Mutations of a minibinder against a Methanobrevibacter TfuA-like protein

The binder covers a surface of loops and short helical stretches, mixing aromatic, aliphatic and polar side chains, on the TfuA-like core domain-containing protein of Methanobrevibacter. All structures and effects are computed, by comparing predicted interfaces, and none is measured.

Target sequence: MVKIIIYGGLSLSFDESKEILDSHDDVEVIYERPIKRGDLGQALKQNPDIIGIIDGVFHQNSSVGHKEILNVIDRGITVVGSSSMGALRASELDTLGMKGIGYVYEQYATGKVASDDDVAVMLDSATLESLSEPLINMDYVFSNAVDENVITQKQRDELIQIAKSTFYPKRNYAQTLSESSLDGDTKSRLIDFIRTSKDIKKEDAKALLEYIVQLIE

Starting binder, 70 residues: GPVYTDKHYDVLEEVYNKIEKKPAENNFDDEELIAEIQKDTAEVLKKHGMDTPENRILITKALIVMFFYQ

Backbone model:
Amino acid sequence: MVKIIIYGGLSLSFDESKEILDSHDDVEVIYERPIKRGDLGQALKQNPDIIGIIDGVFHQNSSVGHKEILNVIDRGITVVGSSSMGALRASELDTLGMKGIGYVYEQYATGKVASDDDVAVMLDSATLESLSEPLINMDYVFSNAVDENVITQKQRDELIQIAKSTFYPKRNYAQTLSESSLDGDTKSRLIDFIRTSKDIKKEDAKALLEYIVQLIE
Amino acid sequence: GPVYTDKHYDVLEEVYNKIEKKPAENNFDDEELIAEIQKDTAEVLKKHGMDTPENRILITKALIVMFFYQ
């Protein structure tokens, strides 16, 4: 029996996570709230084969430690990271055995992103649903809009500067566009592009779970 | 869920920045951070004439999520 522990619930809901990962015979999946310091020491008591790290606590004294990740890797446990805390830790530990998955991981690993602020999101304190747009999601969408010739690189740089200068709990596409110098036609095309764009933190979390499915099949 | 007015966001930003500016070598544990959040929330709410039990709960819960969950 394969035992899997997933630390998440913010980038991708547990209900959606179960749709991808549950329904495999001889597999037990434990879904845990965002990872914090010391959680992996407790996780060892469950004898897991695979640990997926998606979301986590970023406060310095409470964030999951590098040494506790390396300790579980040294015991032969597969550790995979994406989306948020998992992406950051994988970018720091990928040469030491942690597997990084997705866009956010690659942005950290290549140095294009270096700040916790880039992944920060305002959450409803009761439901933990997102009330703001993370800068990394906006960066992904605006960069794709450049690739699709919806906006220019200069326009993308202006939009990112507006979003970056906005207190992160207030970040959203509507305010960012309204503060920009984009003309009405460009705004309309960009709004349509945004509406059909993916939430990259969510897509990275799905990719992590799909990677785990490949490991157990 | 809760609706934050512009004044609530002003208070959130002021408290968040006040805590973020504290020296790194004086890092708080979880209980100390929560206590600082509660203290600074009350001070900033009073400064803005917004100190009610409802606003203390609303702002404190938001800041706890902002500092602990990502």
């Amino acid at each position: 029996m394969v035992k899997i522990i997933i630390y998440g619930g913010l980038s991708l809901s547990f209900d959606e996570s179960k749709e991808i990962l549950d329904s495999h015979d001889d597999v037990e999946v434990i879904y845990e709230r965002p990872i914090k310091r010391g959680d992996l020491g407790q996780a060892l008591k469950q004898n897991p084969d695979i640990i997926g790290i998606i979301d986590g606590v970023f406060h310095q004294n409470s964030s999951v430690g590098h040494k506790e990740i390396l300790n579980v890797i040294d015991r032969g446990i597969t550790v995979v990271g994406s989306s948020s805390m998992g992406a950051l830790r994988a970018s720091e530990l990928d040469t030491l055995g942690m597997k990084g998955i997705g866009y956010v991981y690659e942005q950290y690993a290549t140095g294009k992103v270096a700040s916790d602020d880039d992944v920060a999101v305002m959450l409803d304190s009761a439901t933990l649903e997102s009330l703001s747009e993370p800068l990394i999601n906006m960066d992904y969408v605006f960069s794709n809009a450049v690739d699709e010739n919806v906006i220019t690189q200069k326009q993308r740089d202006e939009l990112i500067q507006i979003a970056k200068s906005t207190f992160y709990p207030k970040r959203n596409y509507a305010q960012t566009l309204s503060e920009s110098s984009l003309d009405g036609d460009t705004k309309s095309r960009l709004i349509d592009f945004i509406r059909t764009s993916k939430d990259i933190k969510k897509e990275d979390a799905k990719a992590l779970l799909e990677y785990i499915v490949q490991l157990i099949e | 869920g809760p609706v934050y007015t512009d004044k609530h966001y002003d208070v959130l930003e002021e408290v968040y920045n006040k805590i973020e500016k504290k020296p790194a070598e004086n890092n708080f544990d979880d209980e100390e951070l929560i206590a600082e959040i509660q203290k600074d929330t009350a001070e900033v709410l009073k400064k803005h004439g917004m100190d009610t039990p409802e606003n203390r709960i609303l702002i404190t819960k938001a800041l706890i999520v902002m500092f602990f969950y990502q």

Each candidate is made from the best design so far, called the baseline, which changes only where stated. Residues belong to the binder unless labelled as the target's.

1. Mutating E to I at position 13, Y to L at position 16 and F to L at position 67 yields a far looser predicted binder. In the baseline, E13 and Y16 of helix 1 lie against target F167, Y16 also meets target Y168, and F67 grazes target H59. The candidate has no reliable placement. Losing aromatic rings may matter, but the three effects are not separated.

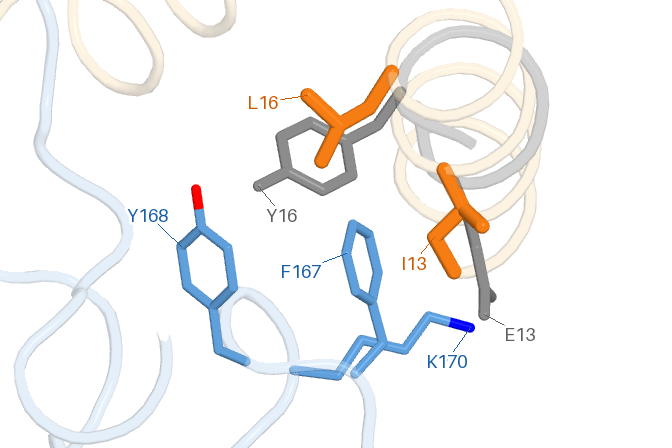
Y to L at position 16 and E to I at position 13, old side chains gray and new orange, with target F167, Y168 and K170 in blue. In every panel, a dashed line is a polar contact in that particular model; some don't hold up in repeat predictions, and the text doesn't count them.

2. The candidate carrying P to S at position 2 and A to I at position 62 greatly underperforms the baseline in predicted binding. P2, in the N-terminal loop, rests on target D124, while A62 in helix 3 hardly reaches target M122. No dependable pose emerges, perhaps because isoleucine crowds a space suited to alanine.

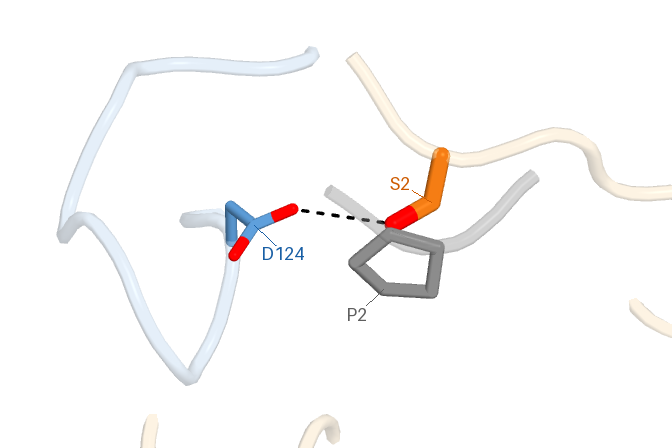
P to S at position 2, with target D124.

3. Consider M to I at position 66. Predicted affinity is lowered. M66 in helix 3 nestles among target M122, F167, Y168 and P169, and its backbone hydrogen-bonds to target Y168. The candidate's placement is uncertain, but shorter, branched isoleucine plausibly fills this site less well.

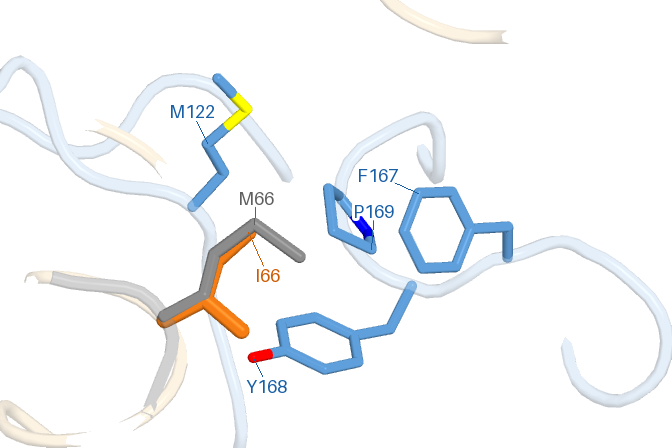
M to I at position 66, with target M122, F167, Y168 and P169.

4. Here M to L at position 66 lowers predicted binding. Again the pose is unresolved. Leucine is hydrophobic and favors helices, so the site apparently prefers methionine's reach and flexibility.

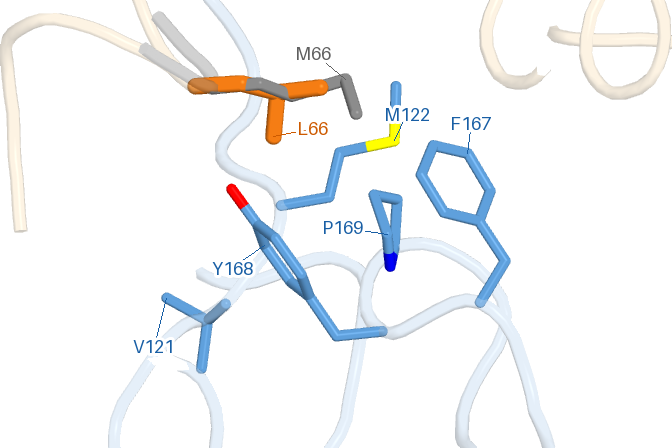
M to L at position 66, with target M122, F167, Y168 and P169.

5. Mutating Y to V at position 9 and V to N at position 65 yields a looser predicted binder. Baseline Y9 covers target P169 and K170, and V65 contacts target L123 and S125. Either mutation could sacrifice nonpolar packing, although no trustworthy pose is available to show it.

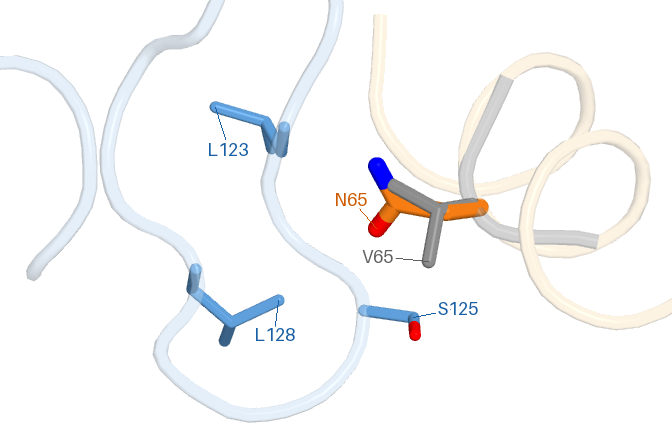
V to N at position 65, laid onto the baseline pose, with target L123, S125 and L128.

6. The candidate carrying P to V at position 2 and N to L at position 27 outperforms the baseline in predicted binding. V2 keeps the packing on target D124 and adds a backbone hydrogen bond to it. Loop residue L27 settles against target N61, which asparagine only brushes. Either gain may outweigh the lost backbone bond between M66 and target Y168. Both mutations carry forward.

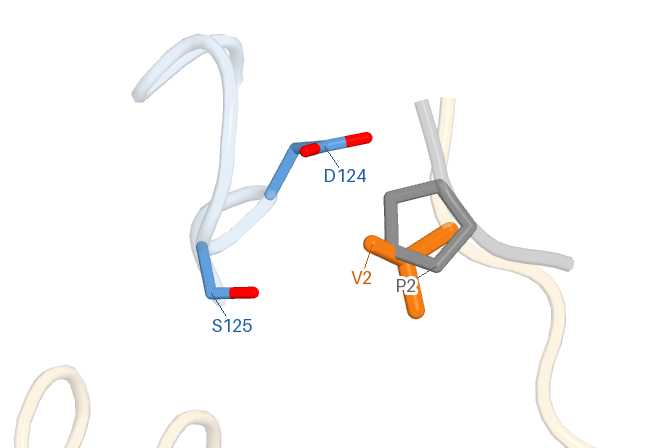
P to V at position 2, with target D124 and S125.

7. Consider V to P at position 2, E to K at position 20 and K to D at position 61. Predicted affinity is raised. Where E20 has no lasting contact, K20 forms a salt bridge with target D117, which also gains a hydrogen bond with Y16. Position 2 loses its backbone bond, Y4 leaves target M122, and position 61 still only skims target S125. Charge complementarity is a plausible cause, though not isolated. All three mutations enter the baseline.

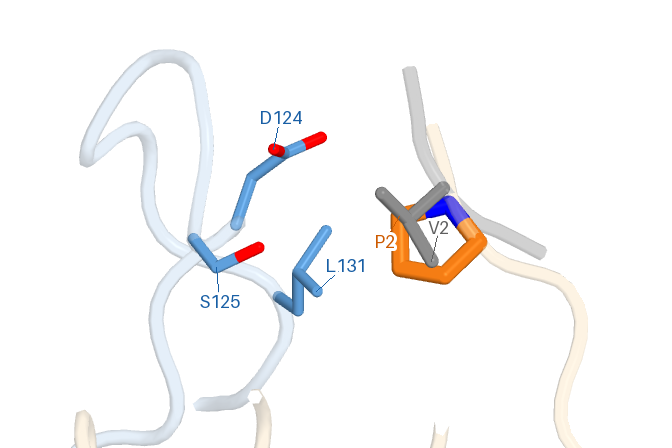
V to P at position 2, with target D124, S125 and L131.

8. Here V to M at position 65 and Q to T at position 70 keep predicted binding about steady. M65 retains valine's partners. At the C-terminus, T70 still contacts target F58, A120 and S84 but lacks glutamine's hydrogen bonds with target G56, V121 and Y168. The bonds to target D117 also disappear, perhaps offset by Y4 and L12 meeting target M122.

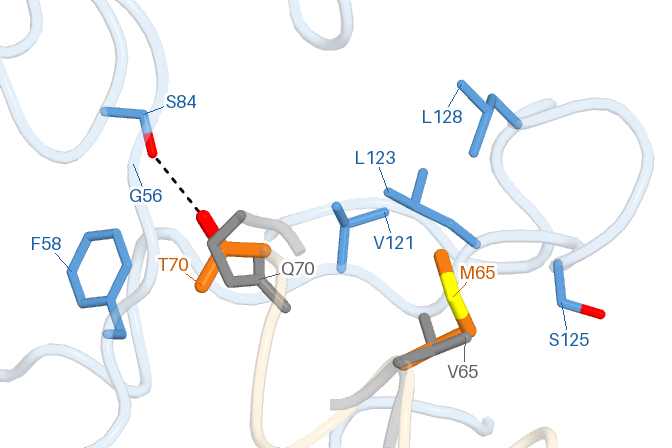
Q to T at position 70 and V to M at position 65, with target G56, F58, S84, V121, L123 and S125.

9. Mutating L to Y at position 12 and A to V at position 24 yields a far looser predicted binder. Baseline L12 lies against target F167, and the loop backbone at A24 hydrogen-bonds to target N61. Both replacements are bulkier and may crowd their surroundings, but the pose is too uncertain to tell.

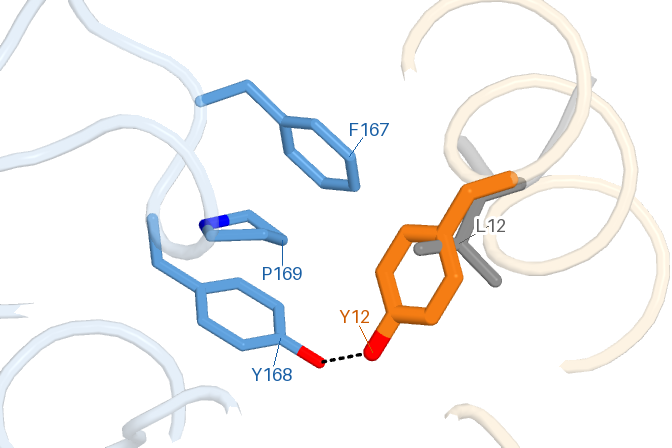
L to Y at position 12, with target F167, Y168 and P169.

10. The candidate carrying L to M at position 12 and Q to G at position 70 roughly matches the baseline in predicted binding. M12 preserves the contact with target F167. G70 makes only a backbone hydrogen bond with target V121, suggesting that glutamine's side chain is dispensable here.

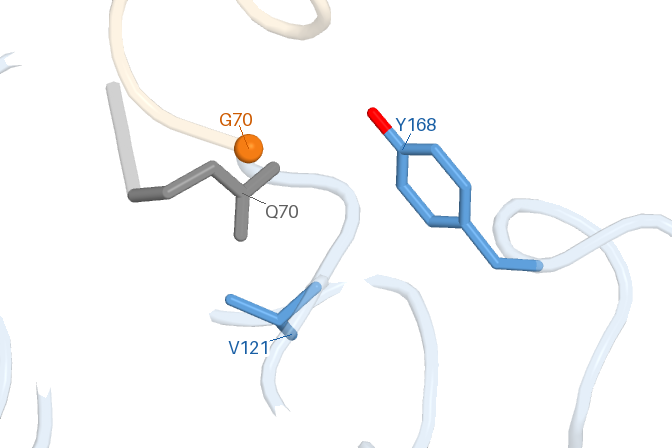
Q to G at position 70, with the baseline laid onto the new pose beside target V121 and Y168.

11. Consider Q to F at position 70. Predicted affinity is essentially unchanged. The ring trades glutamine's hydrogen bonds for broader packing, on target F58, D116, A120 and Y168. This and new contacts between N26 and target Q60 may balance the loss of the Y16 and K20 bonds to target D117.

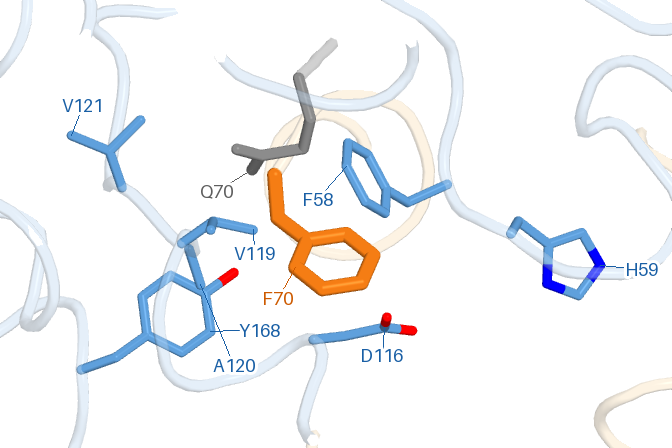
Q to F at position 70, with target F58, D116, A120 and Y168.

12. Here G to S at position 1, P to M at position 23 and L to N at position 27 lower predicted binding. Each position gains contact: S1 and N27 hydrogen-bond to target D124 and N61, respectively, and M23 reaches target H59. However, the salt bridges from K20 to target D117 and from D30 to target K36 vanish, so the local gains may come at a cost elsewhere.

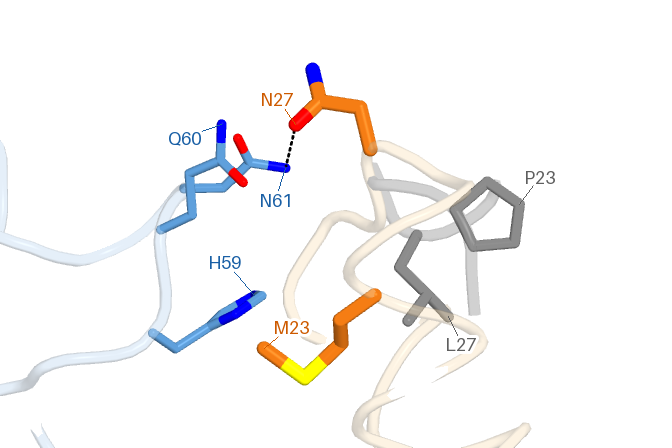
L to N at position 27 and P to M at position 23, with the baseline laid onto the new pose beside target H59, Q60 and N61.

13. Mutating E to I at position 13 yields a binder predicted to be about equivalent to the baseline. Both side chains lean on target F167, so the charge seems unnecessary. This points toward position 16 or 67 in candidate 1, although the background differs.

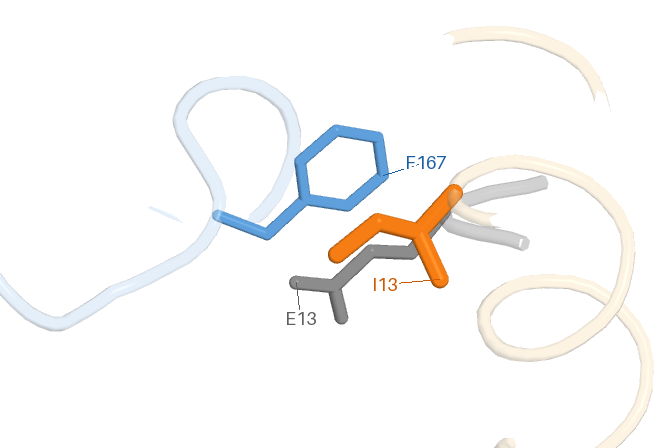
E to I at position 13, with target F167.

14. The candidate carrying L to H at position 33, M to L at position 66 and Y to M at position 69 outperforms the baseline in predicted binding. In helix 2, H33 keeps leucine's contact with target H59 and adds target N61, plausibly suiting this polar loop. M69 sits against target S125, whereas tyrosine makes only glancing contacts. L66 loses touch with target F167. Given candidate 4, the benefit probably lies at position 33 or 69. All three mutations carry forward.

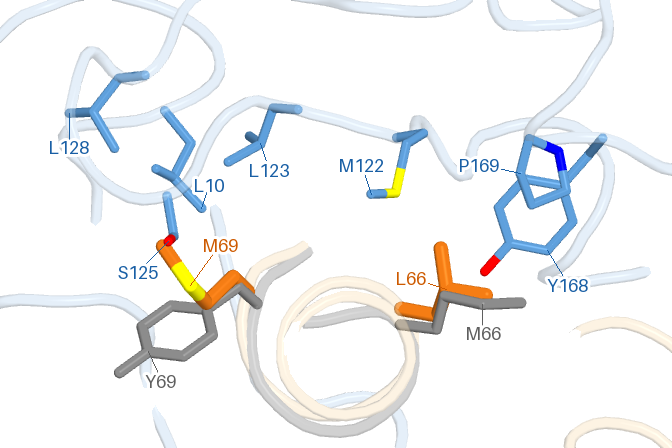
M to L at position 66 and Y to M at position 69, with target M122, S125, Y168 and P169.

15. Consider D to Y at position 30. Predicted affinity stays about level. Aspartate's salt bridge with target K36 and hydrogen bond to target S62 are lost, and tyrosine finds no stable partner. Competition from water may limit the worth of those bonds.

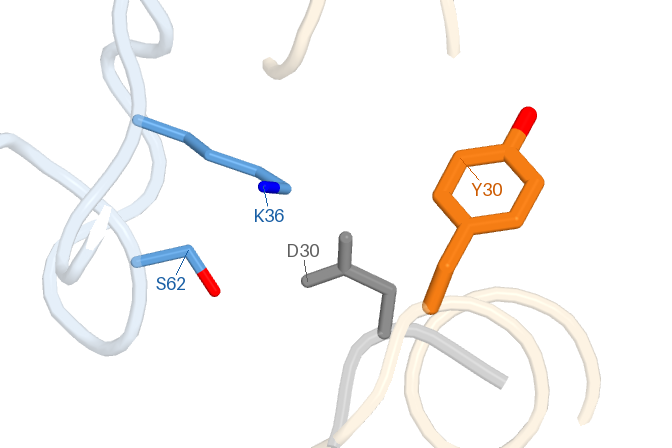
D to Y at position 30, with target K36 and S62.

16. Here E to N at position 25, L to V at position 66 and F to V at position 68 sharply lower predicted binding. In the baseline, the E25 backbone bonds to target N61, L66 contacts target M122, Y168 and P169, and F68 covers target V57 and H59. No reliable pose results, possibly because the valines underfill both packing sites.

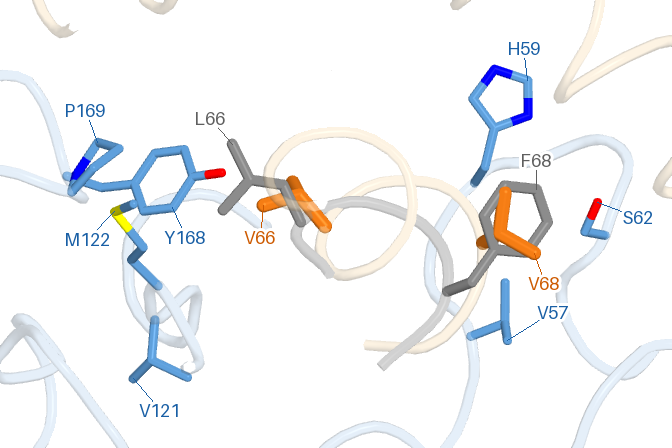
L to V at position 66 and F to V at position 68, with target V57, H59, M122, Y168 and P169.

17. Mutating L to M at position 66 yields a tighter predicted binder. Methionine regains target F167 and the backbone hydrogen bond to target Y168, while Y9 also reaches target F167. Although P2, Y4 and L12 lose some packing, the long, unbranched side chain again appears the better fit, and it is kept.

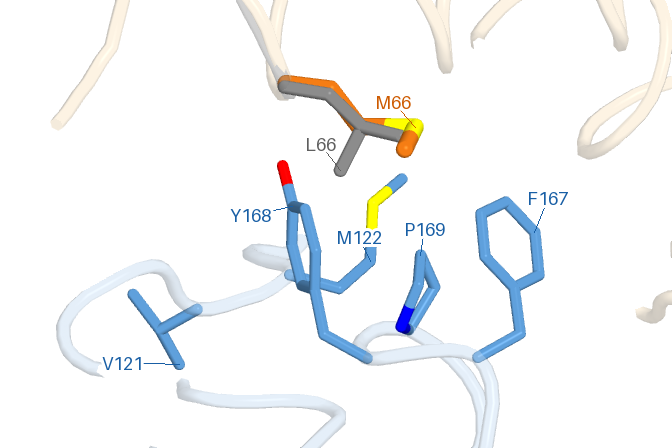
L to M at position 66, with target M122, F167, Y168 and P169.

Candidate 17 is the best overall, with a confidently modelled interface and far better predicted binding than the start. It differs from the start by carrying K20, L27, H33, D61 and M69.

Final sequence: GPVYTDKHYDVLEEVYNKIKKKPAENLFDDEEHIAEIQKDTAEVLKKHGMDTPENRILITDALIVMFFMQ

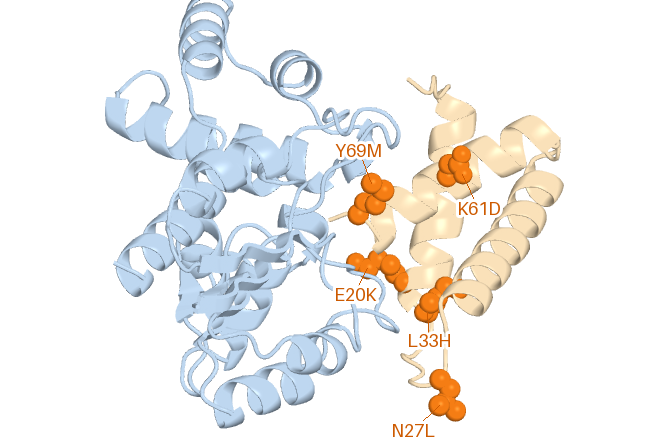
The final complex, target pale blue and binder pale orange, with side chains that differ from the start as orange spheres.

The predictions most clearly favor methionine at position 66, against target M122 and F167 to P169. Around it, the best design places aromatic Y9 and Y16 and aliphatic L12 on target F167, nonpolar V65 on target L123, and aromatic F67 and F68 on target H59. Lysine at position 20, facing target D116 and D117, and histidine at position 33, facing target N61 and S62, accompany predicted gains. Evidence for all these positions except 66 comes only from combined mutations. Positions 13, 30 and 70 tolerate the replacements tried. The predictions disfavor branched side chains at position 66 and, less certainly, removing the rings at positions 9, 16, 67 and 68 or adding bulk at positions 12, 24 and 62.